Student: The target is the DUF86 domain-containing protein, and a 69-residue minibinder is being redesigned against it.
Target sequence: MKRDYKLFIKDILECIARIDEFIKGIDFDKFVQDDKTSSAVVRKIEIIGEATKNIPKHIRQRYKDVPWSDMAKMRDKITHFYFGIDYEVVWKVIKERLPEIKPIIHKILDEMEE
Starting binder sequence: QPSDFDDPDYRRKLRRRVLILLKRYARDARNGLSLRAIVAQMRYYQPQYKKMLDDPEFLAEAEAAVAAQ

Predicted starting complex, target first:
């Protein structure tokens, strides 16, 4: 149903907003030093991936500018087989990729709300 | 002017960063990977750290720090 996937779009935006809040005013060195903050960010990335998996194919087809596959596999993309979470990749995702994705996702939500 | 690695302030910050990362990777490694195996993977996948990871004094410090946690 249309209303079901709207909630998943909202979840993605909320996770991005919380990540922005968590890392406000810190650099990479502070980020890796702060186990609590970096773990919380990784958790939000997992939620983004799970929410994305619940977006129906016809919605993904309509909004081809969104990197749906990358978002759905976001946990895998930040994970290194041998040493676990690659915090360099996490930092690039939250500082570069999520800011690029956010306005596109926000536009989807705006179009769904009358 | 010196390269980034020859700059003492840059090198000190890099040393601290790589030590923190190694301690976290050693703590979180799932398959019982040795510190040597983790260092080898970092050299390959995070080559910006290779010069620090090749420093035997750094590696001795890292081994002691991981053993102590």
């Amino acid at each position: 149903m249309k209303r079901d996937y709207k909630l998943f779009i909202k979840d993605i935006l909320e996770c991005i907003a919380r990540i922005d809040e968590f890392i406000k005013g810190i650099d990479f060195d502070k980020f890796v030093q702060d186990d609590k903050t970096s773990s919380a960010v990784v958790r939000k990335i997992e939620i983004i991936g799970e929410a994305t998996k619940n977006i129906p194919k016809h919605i993904r087809q309509r909004y081809k500018d969104v990197p749906w596959s990358d978002m759905a596999k976001m946990r895998d993309k930040i994970t290194h087989f041998y040493f676990g979470i690659d915090y360099e990749v996490v930092w690039k995702v939250i500082k570069e990729r999520l800011p690029e994705i956010k306005p596109i996702i926000h536009k989807i939500l705006d179009e769904m709300e009358e | 002017q010196p390269s980034d690695f020859d700059d003492p302030d840059y090198r000190r910050k890099l040393r601290r960063r790589v030590l923190i990362l190694l301690k976290r990777y050693a703590r979180d490694a799932r398959n019982g990977l040795s510190l040597r195996a983790i260092v080898a993977q970092m050299r390959y996948y995070q080559p910006q750290y290779k010069k620090m990871l090749d420093d035997p004094e750094f590696l001795a410090e890292a081994e002691a720090a991981v053993a102590a946690q």
Everything said here about binding is computed by models; none of it has been measured at the bench. The first design makes one swap, Arg24→Ser, in the binder's first helix. How does it do?

Tutor: It comes out behind in the prediction, so the starting sequence remains the parent sequence. In the parent, the binder's Arg24 forms a salt bridge with the target's Asp35, hydrogen-bonds to Ser38, Tyr87 and the backbone of Val32, and lies against Asp35 and Tyr87. With Ser24, the model no longer settles on a clear placement at the target. A likely reason is that serine is short and uncharged, so it can't replace a long, positive side chain beside an acidic residue.

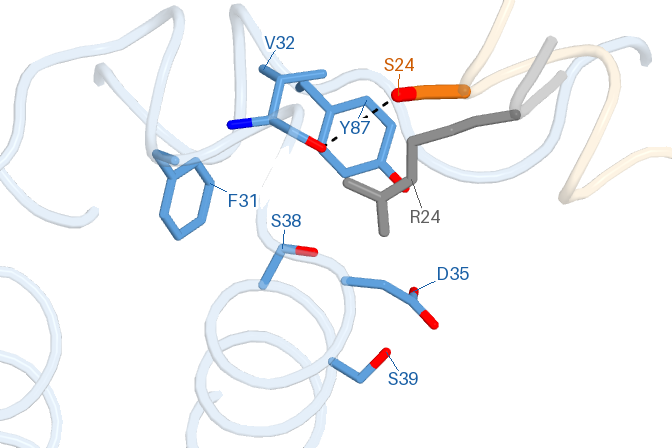
Arg24→Ser in close-up, with the old side chain gray, the new one orange and target residues including Val32, Asp35, Ser38 and Tyr87 blue. Only one of the repeated predictions is pictured each time, with dashes for its possible hydrogen bonds; the description keeps to bonds found in a majority of the models.

Student: The next design has two swaps: Tyr25→Leu in the first helix and Gln41→Lys in the second. What do they do together?

Tutor: Together they come out far behind in the prediction, and the parent sequence stays. Tyr25 had been resting on the target's Phe83 and Tyr87, while Gln41 touched His80, Tyr82 and Phe83. Neither replacement has a reliable position in the model. Losing an aromatic ring and placing a charge among aromatic residues could both hurt, but this design can't say which swap matters more.

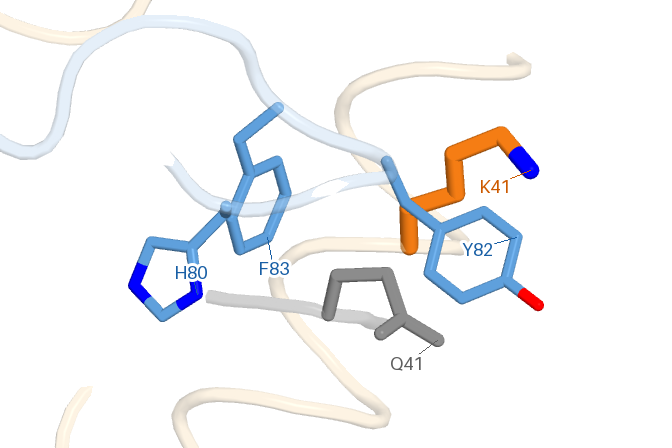
Gln41→Lys in close-up, with the target's His80, Tyr82 and Phe83.

Student: Arg30→Glu reverses a charge in the loop after the first helix. Does the target notice?

Tutor: Hardly: the design comes out level in the prediction, and the parent sequence is kept. Neither Arg30 nor Glu30 holds a lasting contact with the target. The one recorded change is elsewhere, where the binder's Gln41 loses its touch on His80. The charge probably matters little because the side chain isn't engaged.

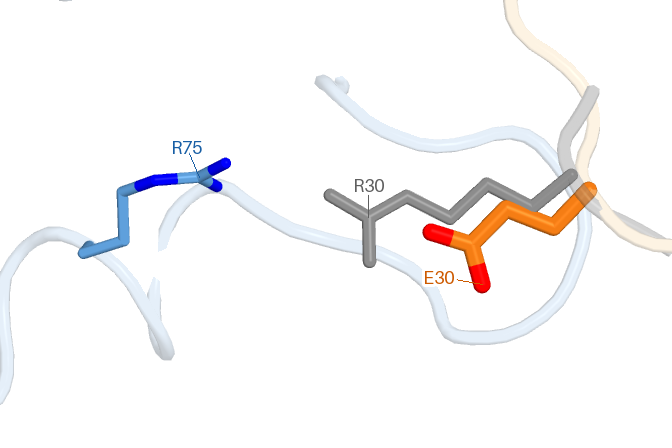
Arg30→Glu in close-up, with the target's Arg75.

Student: Now Leu33→Val, in the same loop. Leu33 sits against the target's Tyr82, and valine is a little smaller. Which way does it go?

Tutor: It comes out ahead in the prediction, so Val33 is carried forward in a new parent sequence. The contacts don't fully explain why. Val33 itself only grazes Tyr82 and Phe83. Elsewhere, the binder's Arg17 and Ile20 now touch Asp29, and Leu21 reaches Phe28, but Arg27 loses its salt bridge with Asp35 and Gln41 loses His80. Perhaps the smaller side chain lets the first helix settle better, though that is only an inference.

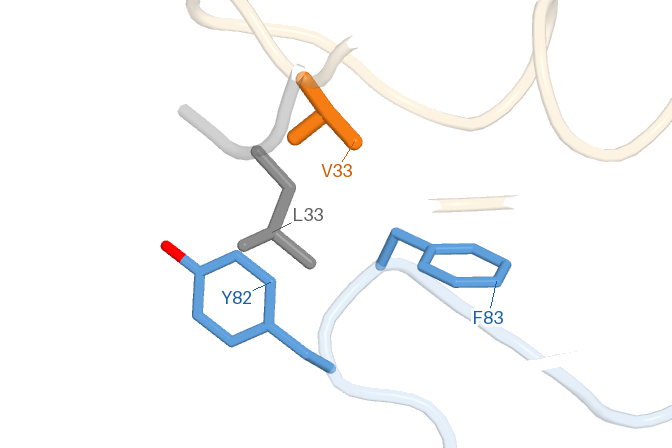
Leu33→Val in close-up, with the target's Tyr82 and Phe83.

Student: Next is Tyr49→Ala, in the third helix. Tyr49 hydrogen-bonds to the target's Glu88 and lies against it. What happens when most of that side chain goes?

Tutor: The design comes out far behind in the prediction, and the Val33 parent sequence stands. Ala49 has no dependable placement, and both the hydrogen bond and the contact with Glu88 disappear. Alanine is probably just too small and too nonpolar to do tyrosine's job here.

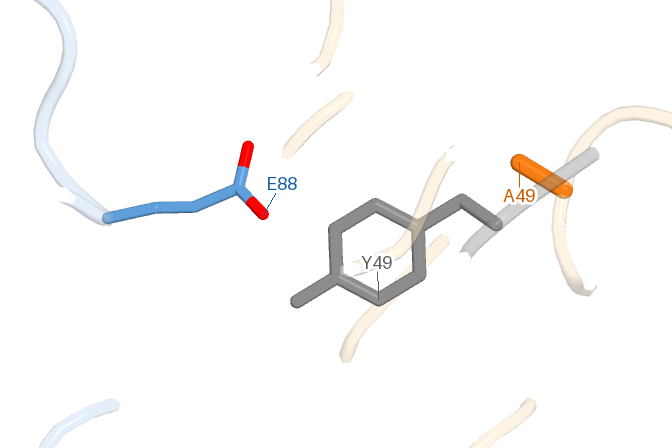
Tyr49→Ala in close-up, with the target's Glu88.

Student: Two swaps in the first helix come next, Arg24→Lys and Asp28→Glu. Both keep the sign of the charge. Arg24 has the contacts you described, plus one with Val32, and Asp28 hydrogen-bonds to the target's Tyr87. Is that enough?

Tutor: The pair comes out ahead in the prediction, and both swaps join the parent sequence. Lys24 keeps the salt bridge with Asp35, the hydrogen bonds to Ser38 and the backbone of Val32, and its contacts with Val32 and Tyr87. It gives up the hydrogen bond to Tyr87. Glu28 keeps its own hydrogen bond to Tyr87 and now also lies against that ring, while the binder's Arg27 regains a salt bridge with Asp35. Glutamate's extra length may help it reach Tyr87, but the two swaps were never separated, so neither can claim the gain.

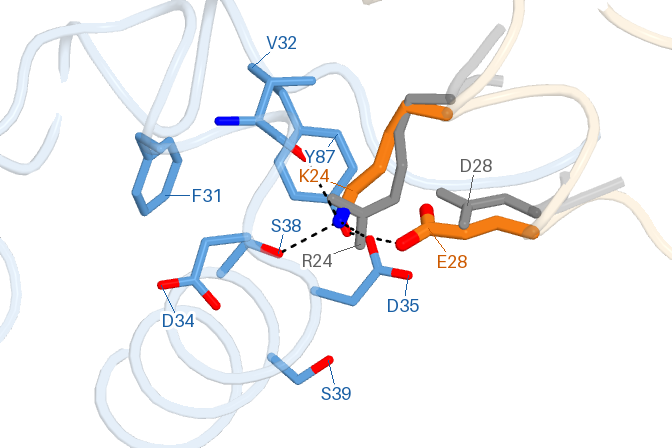
Arg24→Lys and Asp28→Glu in close-up, with target residues including Val32, Asp35, Ser38 and Tyr87.

Student: Then Ile20→Pro, in the middle of the first helix. Ile20 touches the target's Asp29, Val32 and Gln33. Can proline stand in?

Tutor: No, it comes out far behind in the prediction, and the parent sequence doesn't change. Pro20 keeps only Gln33. Contacts fade along the helix too: Arg16 loses its salt bridge with Asp29, Leu21 loses Phe28 and Tyr25 loses Phe81. Proline disrupts helices, which plausibly explains why the damage spreads beyond one residue.

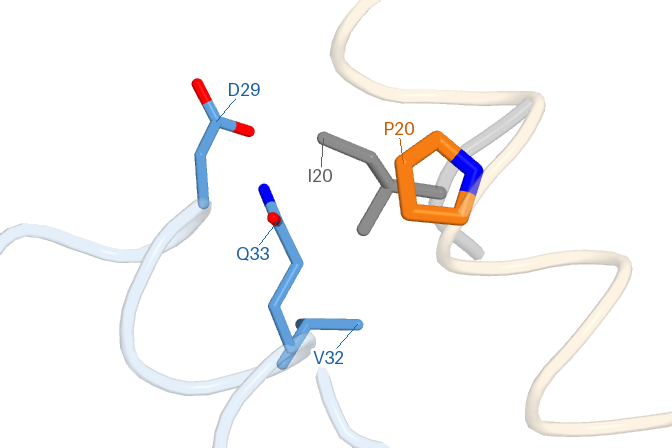
Ile20→Pro in close-up, with the target's Asp29, Val32 and Gln33.

Student: Asp6→Ser is in the loop near the start of the binder. Does removing that negative charge matter?

Tutor: The prediction puts it on a par with the parent sequence, which is retained. Neither Asp6 nor Ser6 has a lasting contact with the target, so the position is probably too remote for its charge to count.

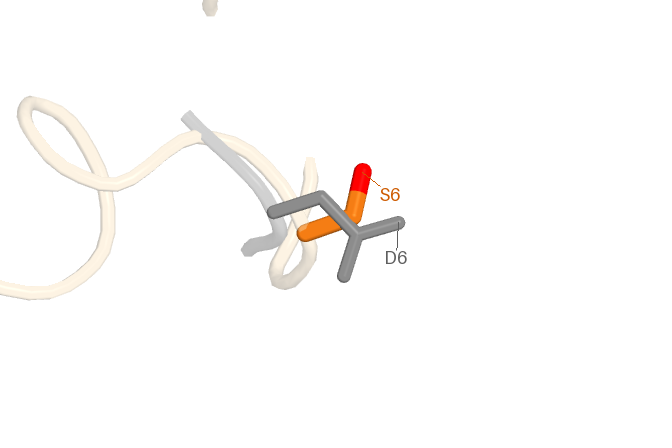
Asp6→Ser in close-up, with no target residue near enough to be drawn.

Student: What about Gln46→His, in the loop between the second and third helices? Gln46 touches the target's Phe81 and hydrogen-bonds to Asp86.

Tutor: This one comes out ahead in the prediction, and His46 enters the parent sequence alongside Val33, Lys24 and Glu28. It keeps both of glutamine's interactions and adds contacts with Asp86 and Glu88. Histidine is aromatic and can carry a positive charge, so it may suit a spot with a phenylalanine and two acidic residues.

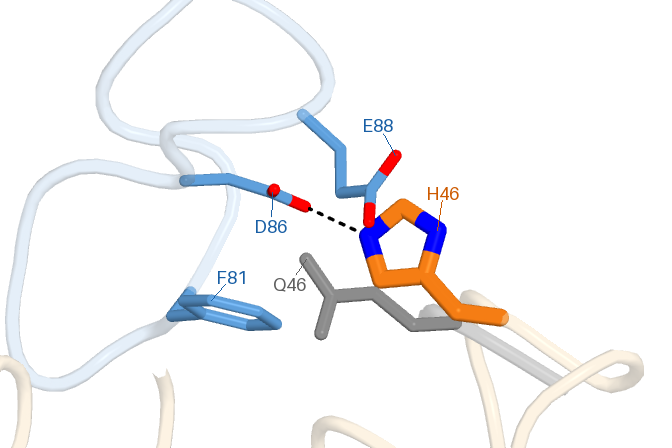
Gln46→His in close-up, with the target's Phe81, Asp86 and Glu88.

Student: Now Tyr25→Val, with no second swap this time. In the current parent, Tyr25 touches Phe81, Phe83 and Tyr87 and hydrogen-bonds to the backbone of Tyr87. What does valine do?

Tutor: It comes out far behind in the prediction, so Tyr25 stays in the parent sequence. Val25 still meets Phe81 and Phe83, but loses Tyr87 and the hydrogen bond to its backbone. Nearby contacts shift as well: Arg17 trades its salt bridge with Asp29 for one with Glu88, and Gln41 loses its hydrogen bond to the backbone of Tyr82. Valine has neither an aromatic ring nor a hydroxyl, which likely accounts for much of the loss.

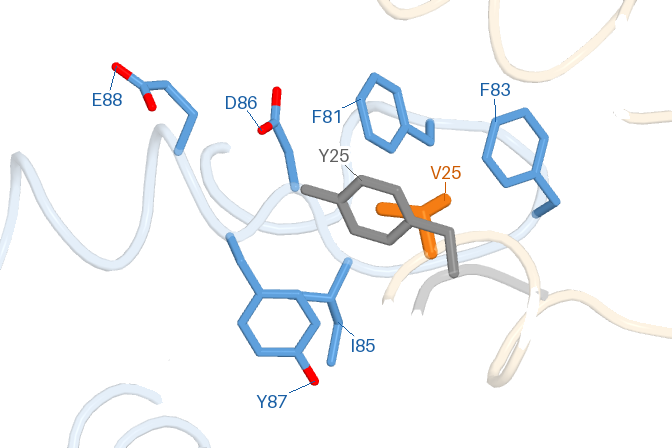
Tyr25→Val in close-up, with target residues including Phe81, Phe83 and Tyr87.

Student: Gln41→Phe puts an aromatic side chain in the second helix, facing the target's Phe81, Tyr82 and Phe83. Gln41 touches all three and hydrogen-bonds to the backbone of Tyr82. Does the ring fit in?

Tutor: Not according to the prediction, where it comes out far behind; the parent sequence keeps Gln41. Phe41 touches His80, Phe83 and Asp86, but loses Phe81, Tyr82 and the hydrogen bond. The binder's Tyr25 also loses Phe81 and Phe83. Phenylalanine can't make a side-chain hydrogen bond, and its bulk may be what disturbs Tyr25.

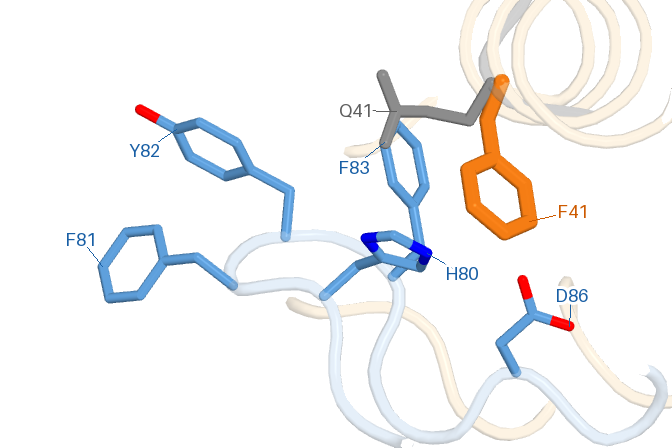
Gln41→Phe in close-up, with target residues including His80, Tyr82, Phe83 and Asp86.

Student: Another aromatic at that position, Gln41→Trp, arrives with Leu21→Tyr in the first helix. Leu21 lies on the target's Phe28 and Val32. How does the pair fare?

Tutor: It comes out far behind in the prediction, leaving the parent sequence as it was. Neither Tyr21 nor Trp41 finds a well-defined position at the target. Both new side chains are larger than the ones they replace, so crowding is a fair guess, but the swaps can't be judged separately.

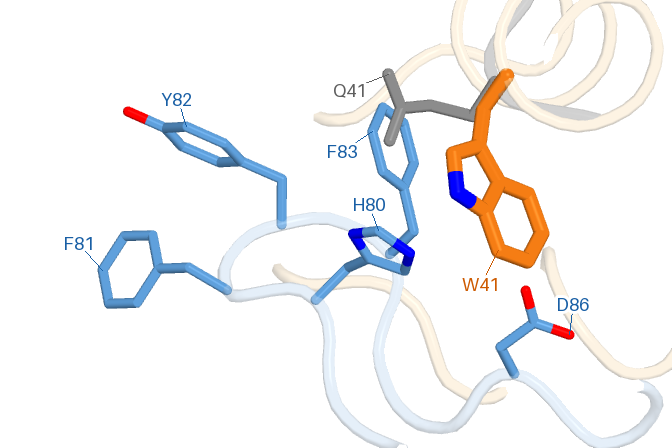
Gln41→Trp in close-up, with target residues including Phe81, Tyr82 and Phe83.

Student: The next design combines Ile20→Tyr with Glu28→Arg, both in the first helix. The second swap reverses the charge beside the target's Tyr87. What does the model say?

Tutor: It comes out far behind in the prediction, and the parent sequence is unchanged. Tyr20 keeps Val32 and Gln33 but loses Asp29. Arg28 keeps the hydrogen bond to Tyr87 and gains a salt bridge with Asp35, yet no longer lies against the ring. Meanwhile, Lys24 loses its contact with Val32 and its hydrogen bond to Ser38. One new salt bridge evidently doesn't rescue the design, and which swap does the harm remains open.

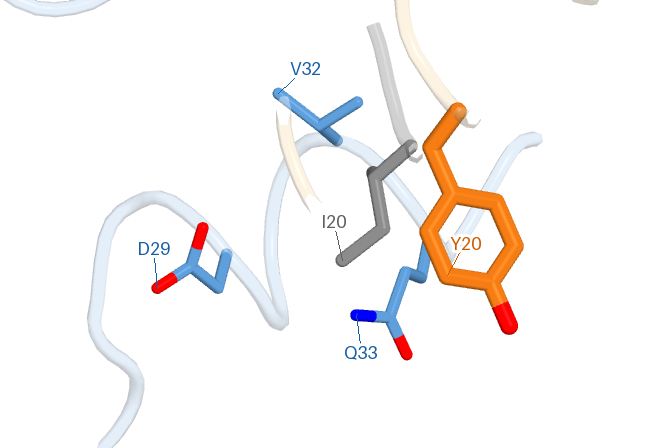
Ile20→Tyr in close-up, with the target's Asp29, Val32 and Gln33.

Student: Arg17→Met, also in the first helix, is a cleaner test of charge. Arg17 touches the target's Phe28 and Asp29 and has a salt bridge with Asp29. Is contact alone enough?

Tutor: It seems not: the design comes out behind in the prediction, and Arg17 remains in the parent sequence. Met17 still touches both Phe28 and Asp29, but the salt bridge is gone. Ile20 also loses Asp29, and His46 loses Phe81. The missing positive charge is the likeliest reason.

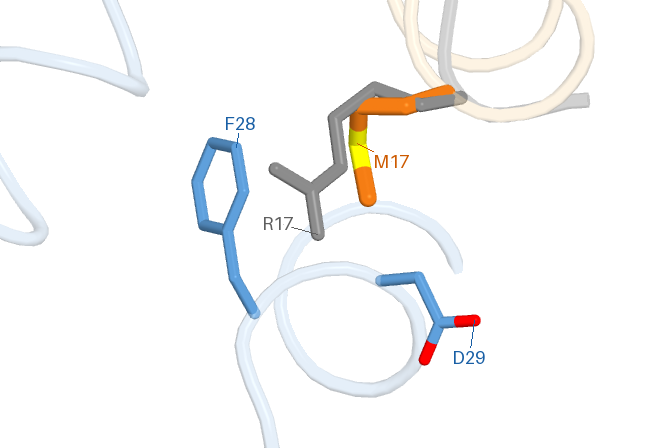
Arg17→Met in close-up, with the target's Phe28 and Asp29.

Student: Ala29→Leu and Gln48→Arg come together. Ala29, in a loop, only grazes the target's Phe83, and Gln48, in the third helix, only just reaches Glu88. Do bigger side chains help?

Tutor: The design comes out far behind in the prediction, so neither swap enters the parent sequence. Yet locally both do what one might hope: Leu29 lies against Phe83, and Arg48 forms a salt bridge with Glu88. The only recorded loss is His46's contact with Phe81, which seems too little to explain so large a drop. The contacts leave this result unexplained.

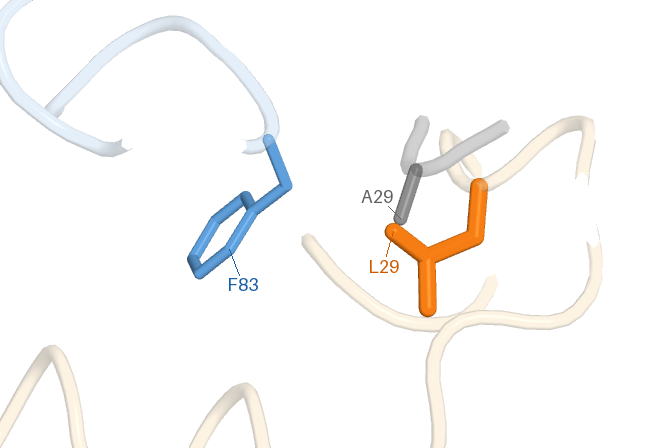
Ala29→Leu in close-up, with the target's Phe83.

Student: Tyr45→Leu is in the second helix, where Tyr45 touches the target's His80 and Phe81. Does the ring matter there?

Tutor: Apparently not much, since the design comes out even with the parent sequence, which is kept. Leu45 holds the same two contacts, and the binder's Met42 gains one with Phe81. A greasy side chain of fair size may be all this position asks for.

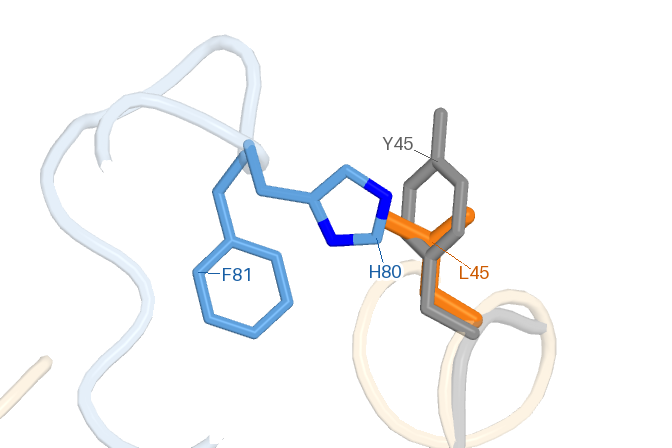
Tyr45→Leu in close-up, with the target's His80 and Phe81.

Student: And Tyr45→Phe together with Tyr49→Glu? The second swap puts a negative charge near the target's Glu88.

Tutor: This pair, too, is predicted to come out neither ahead nor behind, and the parent sequence holds. Phe45 keeps His80 and Phe81. Glu49 gives up tyrosine's hydrogen bond and contact, and sits near a like charge. In partial exchange, His46 gains a hydrogen bond to Glu88 and Leu21 touches it, though His46 loses Phe81. Those gains may offset the losses, but the paired swaps leave that uncertain.

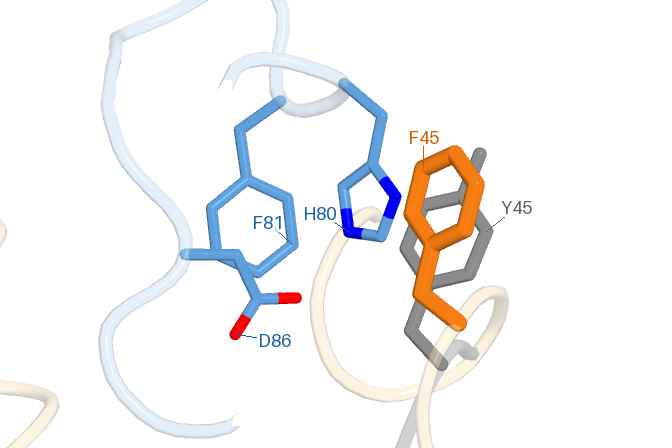
Tyr45→Phe in close-up, with the target's His80, Phe81 and Asp86.

Student: So which design is the overall best?

Tutor: The parent sequence with Lys24, Glu28, Val33 and His46. It comes out far ahead of the starting sequence in the prediction.
Final binder sequence: QPSDFDDPDYRRKLRRRVLILLKKYAREARNGVSLRAIVAQMRYYHPQYKKMLDDPEFLAEAEAAVAAQ

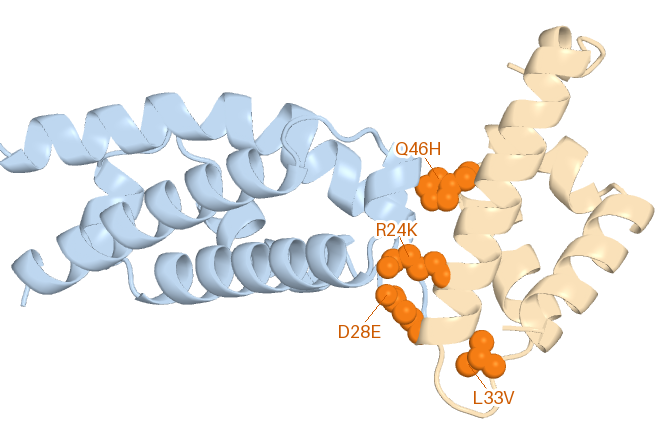
The whole final complex, with the target pale blue, the binder pale orange and the side chains that differ from the start shown as orange spheres.

Student: What, then, does this target want from a binder?

Tutor: The predictions favor a first helix with positive charge facing the target's Asp29 and Asp35. Arg17 serves the first; a long, positive residue at 24 serves the second, where serine falls short. Lysine did well there, but only alongside Glu28. Position 20 favors isoleucine: proline is strongly disfavored, and tyrosine failed in company with Arg28. Position 25 wants tyrosine, which offers both a ring and a hydrogen bond.

Around the target's aromatic stretch, from His80 to Phe83, keep Gln41. Phenylalanine fails there on its own, and lysine and tryptophan fail in pairs. Valine is preferred to leucine at 33, while 45 accepts tyrosine or leucine, and phenylalanine in a pair. Near Asp86 and Glu88, histidine suits 46. At 49, avoid alanine; tyrosine is the safer choice, although glutamate was tolerated alongside Phe45.

Positions 6 and 30 appear to matter little. Be wary of judging a swap by its new contacts alone: Leu29 and Arg48 gained some together, and the design still fell far behind.